# Fitting a nanobody to 5-formyltetrahydrofolate cyclo-ligase

How can a binder cover oily side chains while satisfying the charges and backbone groups between them? This site on 5-formyltetrahydrofolate cyclo-ligase from Monoglobus pectinilyticus mixes all three, and polar groups stripped of water need new partners. Every structure and every effect on binding described here is computed, not measured.

Target sequence: MNKQEQRRTLRKIRDEIPQELRTLKSSDITEKFLKSDKYISAETVMLYISFGSEPDTFDILDRVISDGKKLAVPLCDSVKCEITAFGADSLSQLKSGSYGILEPDSELIESGVLKPVQSSEIDLVVVPGLGFDKYGYRIGYGKGYYDRFLNGFAGDTIGLCFKECLLDKIYRDEFDIKVDTVITDSDIMCG

Starting nanobody: QVQLQESGGGLVQAGGSLRLSCAASGTIYSNNATGWYRQAPGKERELVASIVNGVITEYADSVKGRFTISRDNAKNTVYLQMNSLKPEDTAVYYCAVVVSPDSMGADALRYWGQGTQVTVSS

Computed backbone of the complex, before any changes:
């Protein structure tokens, strides 16, 4: 099975979890994440904005802000397959992009209200993926965005996934980056 | 696999109000961007309003303060309340939703409704 086929399989598994159950599982993941030492000790947290059937990050986004931490959110360049992190003070500073995915508001970037955040300033990156294994390796969405962003990153990394998307072992390419911790709705695994 | 059906368009006098509805069939999530676009004769289709997660809204400058977008997740329906209508609001209004399995935009698909005519007479 090639990686593209693995991605389609994992998407199907995640999409087939009933919506109400995904909501409950996301709440469990959120609770575990917010109680984790890595979150508690972090001052600057980079967090993806969940989309589709991904584990929901909206409660976490709100909580980072209300806990008085610095929130950074990704802006993806789909041509270069690169991520820039931008600081955000409120979810109202996010806007739908051309693909309907929430991202930092381009007008606020142009005006200087939203500023780029260097990876060296980030204490914790929450990494999206279609699936993870218990060692922290992940199957991403296939464009290498986070593998490139995390190259040389010295801070903490956490992957979030539903238990159904936790694999026994993921075969990796030499450039694949693992995360330090995987949180599911059932367990926390430190690699 | 998503189908969108608009309703509520029609003829209204300037200063009047209309409420558009967009009922969706198929699997959509509250974090999918859902919104209204409009196309006046001879112009390009433009965003009017969008909503994500029931709370993150975006409006075209020309409609701010007059139009309100809202979503009823239980009914899979998005509404556009249009108040203080002006002749320049005359257009075909289209509902759209973006469906994607990920936050990186890969495999994103935009689904459109058939459109509903709004005509504002002076």
């Amino acid at each position: 099975m090639n990686k593209q086929e693995q991605r389609r399989t994992l998407r199907k598994i995640r999409d087939e979890i009933p919506q109400e159950l995904r909501t409950l599982k996301s709440s469990d993941i959120t609770e575990k994440f917010l109680k984790s030492d890595k979150y508690i000790s972090a001052e600057t947290v980079m967090l993806y904005i969940s989309f589709g059937s991904e584990p929901d990050t909206f409660d976490i986004l709100d909580r980072v802000i209300s806990d008085g931490k610095k929130l950074a959110v990704p802006l993806c360049d789909s041509v270069k397959c690169e991520i820039t992190a931008f600081g955000a003070d409120s979810l109202s500073q996010l806007k739908s992009g051309s693909y309907g995915i929430l991202e930092p508001d381009s007008e606020l970037i142009e005006s200087g209200v939203l500023k780029p955040v260097q990876s060296s300033e980030i204490d914790l990156v929450v990494v999206p993926g279609l699936g993870f294994d218990k060692y922290g390796y992940r199957i991403g969405y296939g464009k290498g965005y986070y593998d490139r962003f995390l190259n040389g990153f010295a801070g903490d990394t956490i992957g979030l996934c539903f238990k159904e998307c936790l694999l026994d072992k993921i075969y990796r390419d030499e450039f694949d980056i693992k995360v330090d911790t995987v949180i599911t709705d059932s367990d926390i695994m430190c690699g | 696999q998503v189908q969108l059906q608009e309703s509520g368009g029609g003829l209204v006098q300037a200063g009047g109000s209309l409420r558009l509805s967009c009922a969706a069939s198929g699997t959509i999530y509250s974090n999918n961007a859902t919104g209204w676009y409009r196309q006046a004769p001879g112009k390009e289709r433009e965003l009017v309003a969008s909503i994500v997660n029931g709370v993150i809204t975006e409006y075209a400058d020309s409609v701010k303060g007059r139009f309100t977008i809202s979503r009823d997740n239980a009914k899979n329906t998005v509404y556009l309340q249009m108040n203080s209508l002006k002749p320049e609001d005359t257009a075909v209004y289209y509902c759209a939703v973006v469906v994607s399995p990920d936050s990186m935009g890969a495999d994103a698909l935009r689904y459109w409704g058939q459109g509903t005519q709004v005509t504002v007479s002076s």

Numbering is sequential along each chain. Each variant is made from, and compared with, the template, meaning the best design so far.

## p.Tyr29Lys and p.Asp102Lys

Problem: In the binder's CDR1 loop, Tyr29 lies against target Arg22, Gly52 and Ser53; in CDR3, Asp102 meets target Tyr141. What happens with lysine at both?

Solution: The predicted loss is large, and no reliable pose emerges. Added positive charge may suit this arginine-bearing site poorly, but neither substitution is isolated.

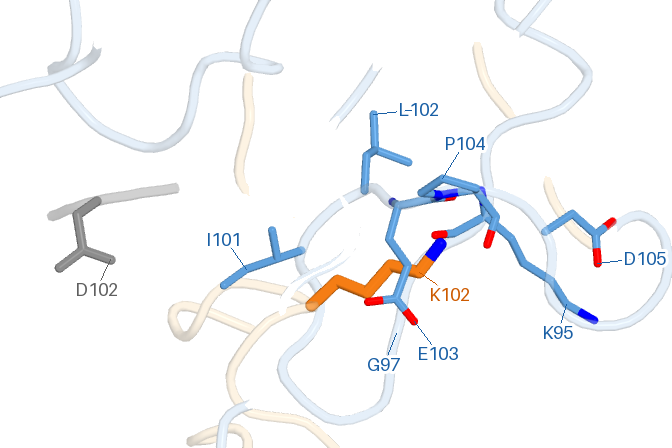
p.Asp102Lys overlaid on the earlier pose, with the old side chain gray, the new orange, and target residues including Lys95, Leu102 and Glu103 blue. In every panel, a dashed line is a polar contact in that particular model; the text counts only contacts that most of the models share.

## p.Asn31Trp and p.Glu58Asp

Problem: CDR1's Asn31 touches target Phe51 and Phe58 and hydrogen-bonds to the Gly52 backbone. CDR2's Glu58 pairs with target Lys95 and bonds to the Ser96 backbone. How do a bulky ring and a shorter acid fare?

Solution: The variant ranks worse. Its placement is uncertain, so contacts cannot explain why.

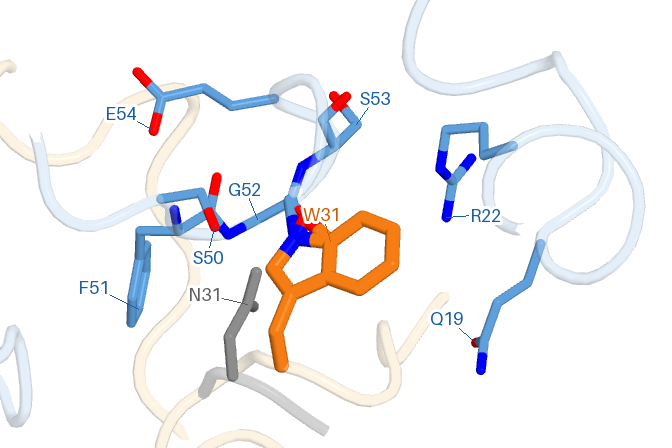
p.Asn31Trp with target Arg22, Phe51 and Gly52.

## p.Tyr29Gln and p.Ile56Thr

Problem: Binder Tyr29 leans on target Arg22, while CDR2's Ile56 meets target Leu91 and Leu102. What do smaller polar residues do here?

Solution: Predicted affinity falls sharply, with no dependable pose. Lost hydrophobic packing at either position could be responsible.

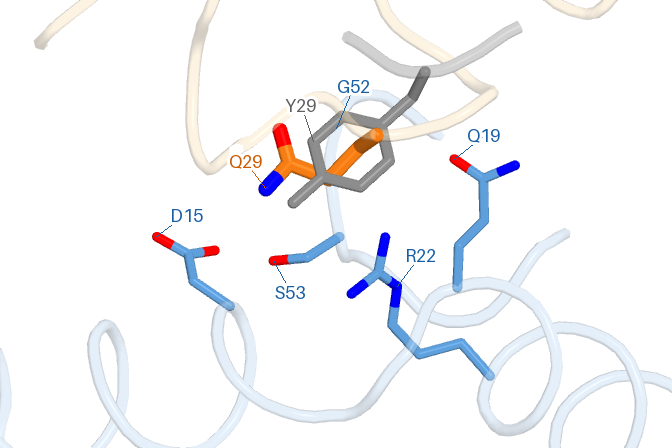
p.Tyr29Gln with target Asp15, Arg22 and Ser53.

## p.Glu58Val and p.Ala108Phe

Problem: Binder Glu58 engages target Lys95 and Ser96, and CDR3's Ala108 grazes target Tyr99. What follows from making both more hydrophobic?

Solution: The variant ranks far worse and cannot be placed reliably. Lost polar bonds or crowding by the ring are possible causes.

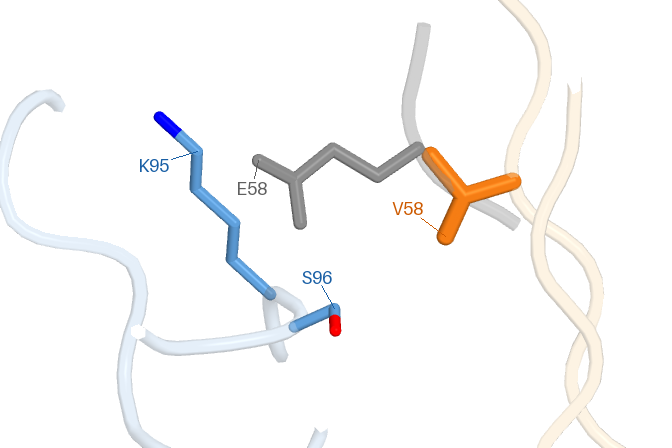
p.Glu58Val with target Lys95 and Ser96.

## p.Val55Arg and p.Ala106Val

Problem: Neither CDR2's Val55 nor CDR3's Ala106 consistently reaches the target. Does enlarging them matter?

Solution: A predicted gain makes this the template. Arg55 forms salt bridges with target Asp59 and Asp62, and rests on target Phe58 while bonding to its backbone. Val106 meets target Tyr141 and Lys143. Either substitution may help by extending the interface.

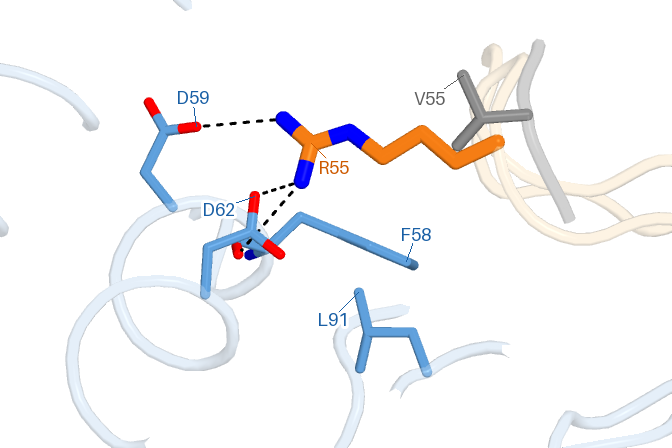
p.Val55Arg with target Phe58, Asp59 and Asp62.

## p.Asn31Trp

Problem: Binder Asn31 now bonds to the backbone of target Ser50 and Gly52, beside Phe51 and Phe58. How does tryptophan alone fare?

Solution: It is predicted to bind worse. Trp31 finds no lasting contact, and binder Tyr29 loses its packing. The ring probably cannot fit where the small amide does.

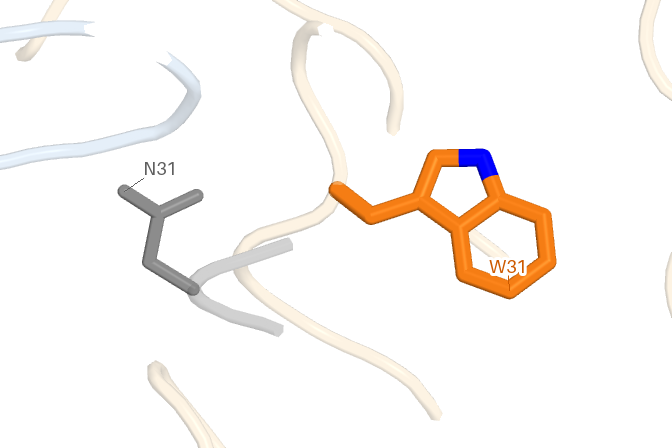
p.Asn31Trp, with the old binder overlaid on the new pose.

## p.Asn32Gly and p.Gly105Gln

Problem: CDR1's Asn32 rests on target Phe51, and CDR3's Gly105 skims target Ile101. What if one sheds a side chain and the other acquires one?

Solution: Predicted affinity falls. Gln105 lies against target Ile101, but Gly32 hardly reaches target Phe51, and binder Tyr29 trades packing on target Arg22 for a bond to Asp15. A looser CDR1 may outweigh the added contacts.

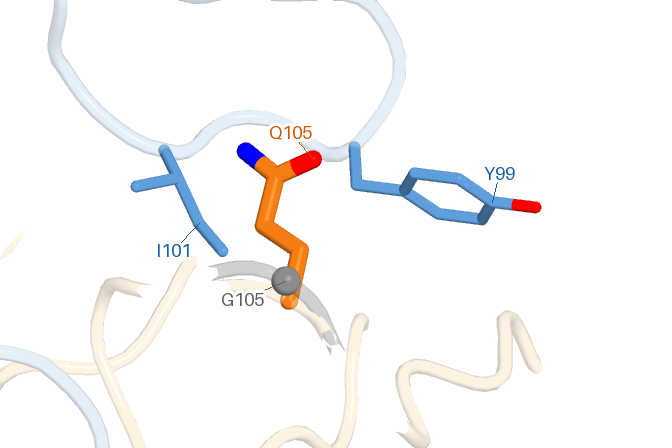
p.Gly105Gln with target Tyr99 and Ile101.

## p.Glu58Tyr

Problem: Binder Glu58 touches target Lys95 and bonds to the Ser96 backbone. What does an aromatic replacement do?

Solution: The ranking is about level, and the template stays. Tyr58 keeps the lysine contact without the bond, while binder Asn32 gains a bond to target Gly52. Negative charge here seems dispensable.

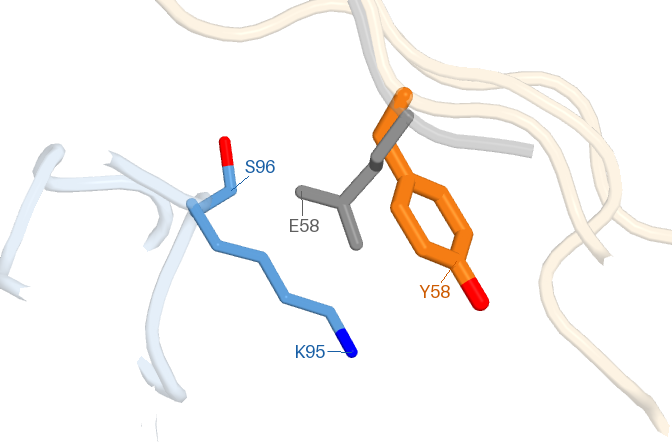
p.Glu58Tyr with target Lys95 and Ser96.

## p.Asn32Asp and p.Ser50Ala

Problem: Binder Asn32 contacts target Phe51, and CDR2's Ser50 brushes target Ser96. What comes of adding a charge and removing a hydroxyl?

Solution: The variant ranks better and becomes the template. Asp32 hydrogen-bonds to the backbone of target Gly52, while Ala50 remains marginal. That bond may help, although the substitutions are not tested separately.

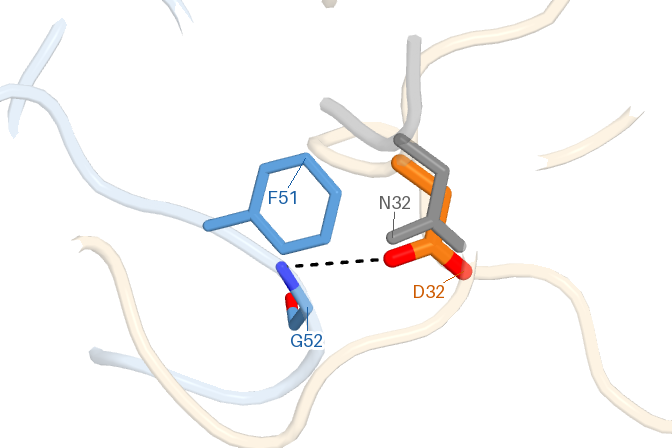
p.Asn32Asp with target Phe51 and Gly52.

## p.Ser30Thr and p.Ser103Thr

Problem: CDR1's Ser30 lightly touches target Gln19 and Asp56, and CDR3's Ser103 bonds through its backbone to target Glu54. Do added methyl groups matter?

Solution: Predicted binding is essentially unchanged, so neither is kept. Thr30 stays peripheral, and Thr103 exchanges the bond for packing against target Tyr48 and Ser50, perhaps an even trade.

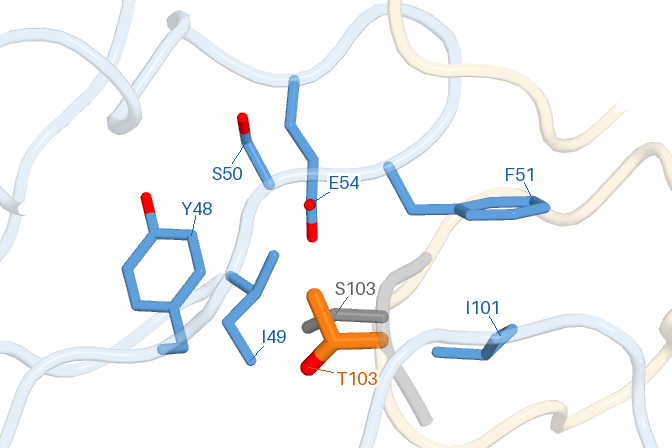
p.Ser103Thr with target Tyr48, Ser50 and Glu54.

## p.Tyr29Ile and p.Ser100Asn

Problem: Binder Tyr29 now spans target Asp15, Arg22, Gly52 and Ser53, bonding to the Asp15 backbone. CDR3's Ser100 touches target Phe51. How do isoleucine and asparagine compare?

Solution: The variant is inferior by the score. The pose shifts, Ile29 disengages, and Asn100 meets target Arg11. A branched chain may lack the ring's reach.

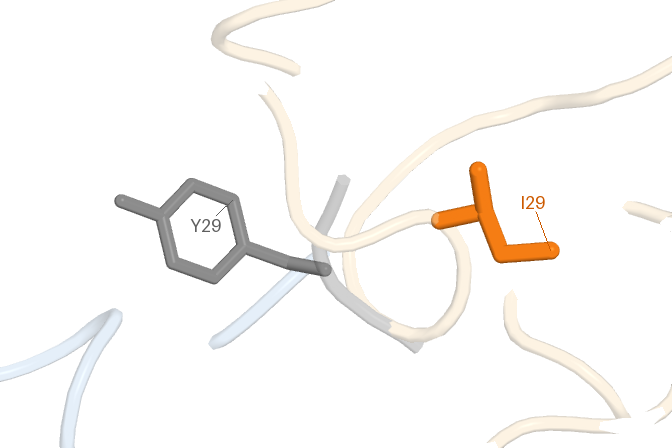
p.Tyr29Ile, with the old binder overlaid on the new pose.

## p.Tyr29Thr and p.Ser100Ala

Problem: Binder Tyr29 bridges the target's Arg22 helix and Gly52 loop, while binder Ser100 meets target Phe51. What if both shrink?

Solution: The result is a predicted loss. Ala100 keeps its contact, but Thr29 reaches only target Gly52, bonding to its backbone. Losing the bridge to the helix is a plausible cause.

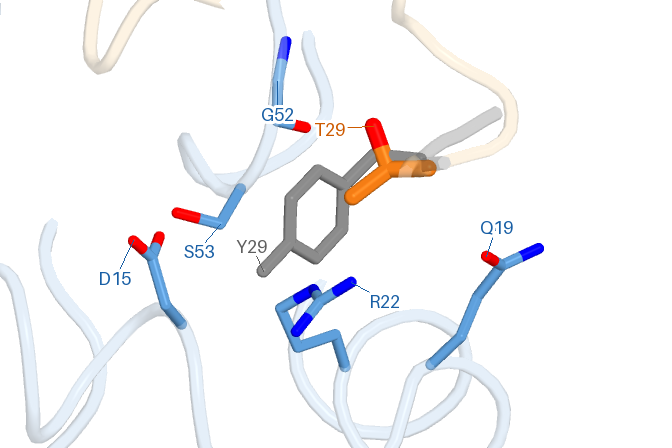
p.Tyr29Thr with target Asp15, Arg22 and Gly52.

## p.Tyr29Phe and p.Val98Ile

Problem: Binder Tyr29 bonds to target Asp15, and CDR3's Val98 touches target Phe51. What follows from dropping a hydroxyl and adding a carbon?

Solution: The variant ranks about the same and is not adopted. Phe29 preserves the packing without the bond, and Ile98 additionally reaches target Tyr99. The ring apparently matters more than its hydroxyl.

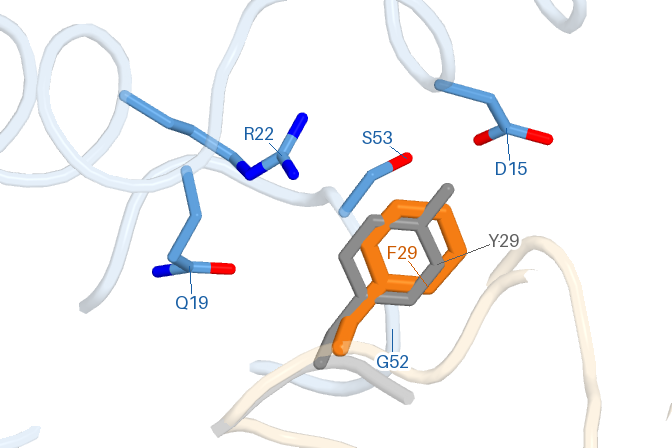
p.Tyr29Phe with target Asp15, Arg22 and Gly52.

## p.Pro101Asp

Problem: CDR3's Pro101 sits against target Arg11, and its backbone bonds to target Arg14. How does an acid fare beside these arginines?

Solution: It is predicted to bind far worse, with no trustworthy pose. Proline may hold the loop in a shape that charge attraction cannot make up for.

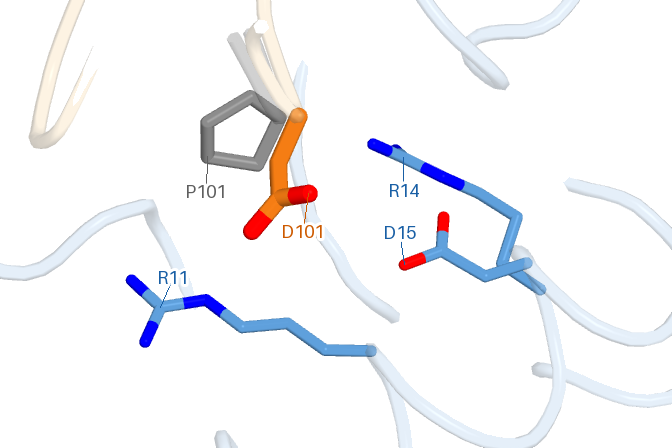
p.Pro101Asp with target Arg11, Arg14 and Asp15.

## p.Tyr29Phe

Problem: Binder Tyr29 covers target Arg22, Gly52 and Ser53 and bonds to Asp15. What does removing only its hydroxyl do?

Solution: Predicted affinity holds roughly steady, and the template keeps tyrosine. Phe29 covers the same residues, suggesting that the bond adds little.

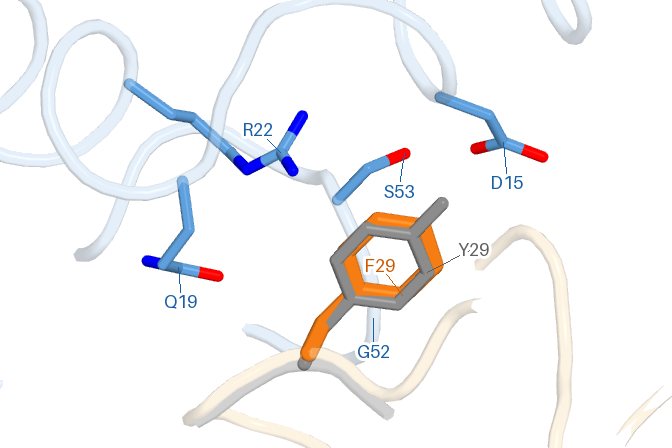
p.Tyr29Phe with target Asp15, Arg22 and Ser53.

## p.Ala33Ser

Problem: CDR1's Ala33 makes only glancing contact with target Phe51 and Gly100. What does adding a hydroxyl do?

Solution: The predicted gain is large, giving a new template. Ser33 presses against target Phe51 and hydrogen-bonds to the Gly100 backbone, probably satisfying a polar group with little added bulk. Nearby, binder Ser30 gains bonds to target Gln19, while binder Asn31 and Asp32 lose theirs to target Gly52.

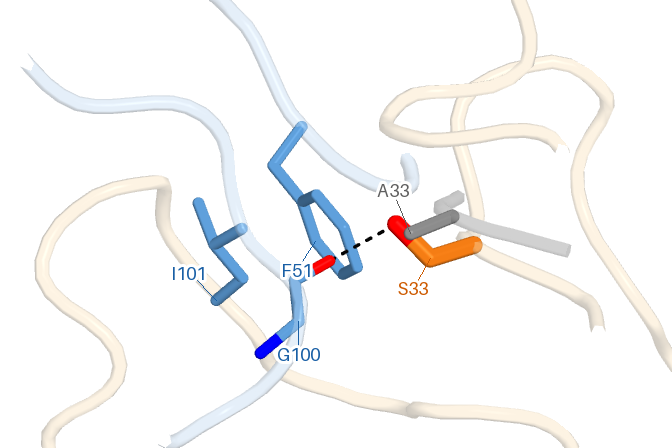
p.Ala33Ser with target Phe51, Gly100 and Ile101.

## p.Tyr29Phe with Ser33 present

Problem: Binder Tyr29 retains its packing and its bond to target Asp15. How does phenylalanine fare on this template?

Solution: Predicted affinity rises, and the substitution is kept. Phe29 holds the same neighbours without the bond, and binder Asp32 now touches target Phe51. The contacts do not clearly explain the gain, but Ser33 may seat the loop differently, giving a previously neutral substitution new value.

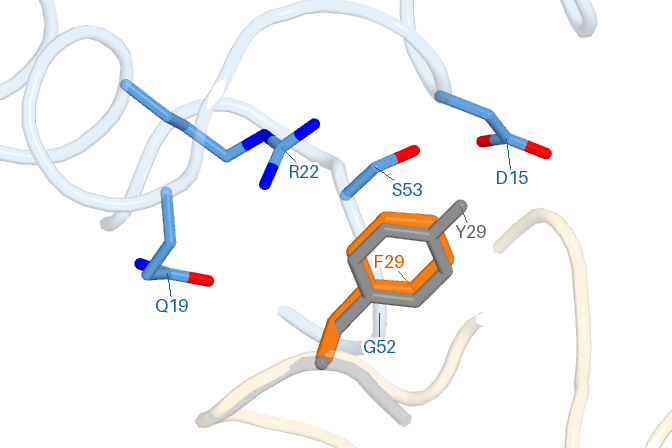
p.Tyr29Phe with target Arg22, Gly52 and Ser53.

## The resulting design

The best design carries p.Tyr29Phe, p.Asn32Asp, p.Ala33Ser, p.Ser50Ala, p.Val55Arg and p.Ala106Val. It ranks far better than the start, and its interface is confidently predicted.

Final sequence: QVQLQESGGGLVQAGGSLRLSCAASGTIFSNDSTGWYRQAPGKERELVAAIVNGRITEYADSVKGRFTISRDNAKNTVYLQMNSLKPEDTAVYYCAVVVSPDSMGVDALRYWGQGTQVTVSS

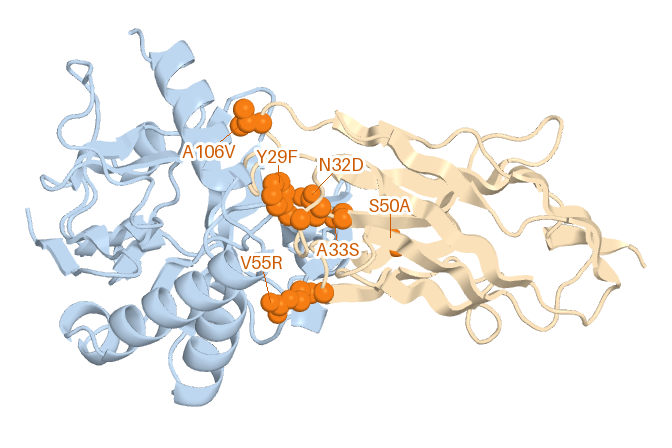
The whole final complex, with the target pale blue, the binder pale orange and side chains that differ from the start as orange spheres.

## What this target wants

In the binder's CDR1, the predictions favor an aromatic ring at 29 between the target's helix and loop, and compact polar residues at 31 to 33 around target Phe51. Serine at 33, bonding to the target backbone, has the strongest individual support.

Elsewhere they favor proline at 101 and, as pairs, Arg55 with Val106 and Asp32 with Ala50. Arg55 faces an acidic patch, pairing with target Asp56 in the final model. Binder Ile56 covers target leucines and binder Met104 sits among target tyrosines, though neither is tested alone. Binder position 58 accepts glutamate or tyrosine.

The predictions disfavor tryptophan at 31 and aspartate at 101. Every variant without a ring at 29 also ranks lower, although each carries a second substitution, so keeping that ring is the cautious choice.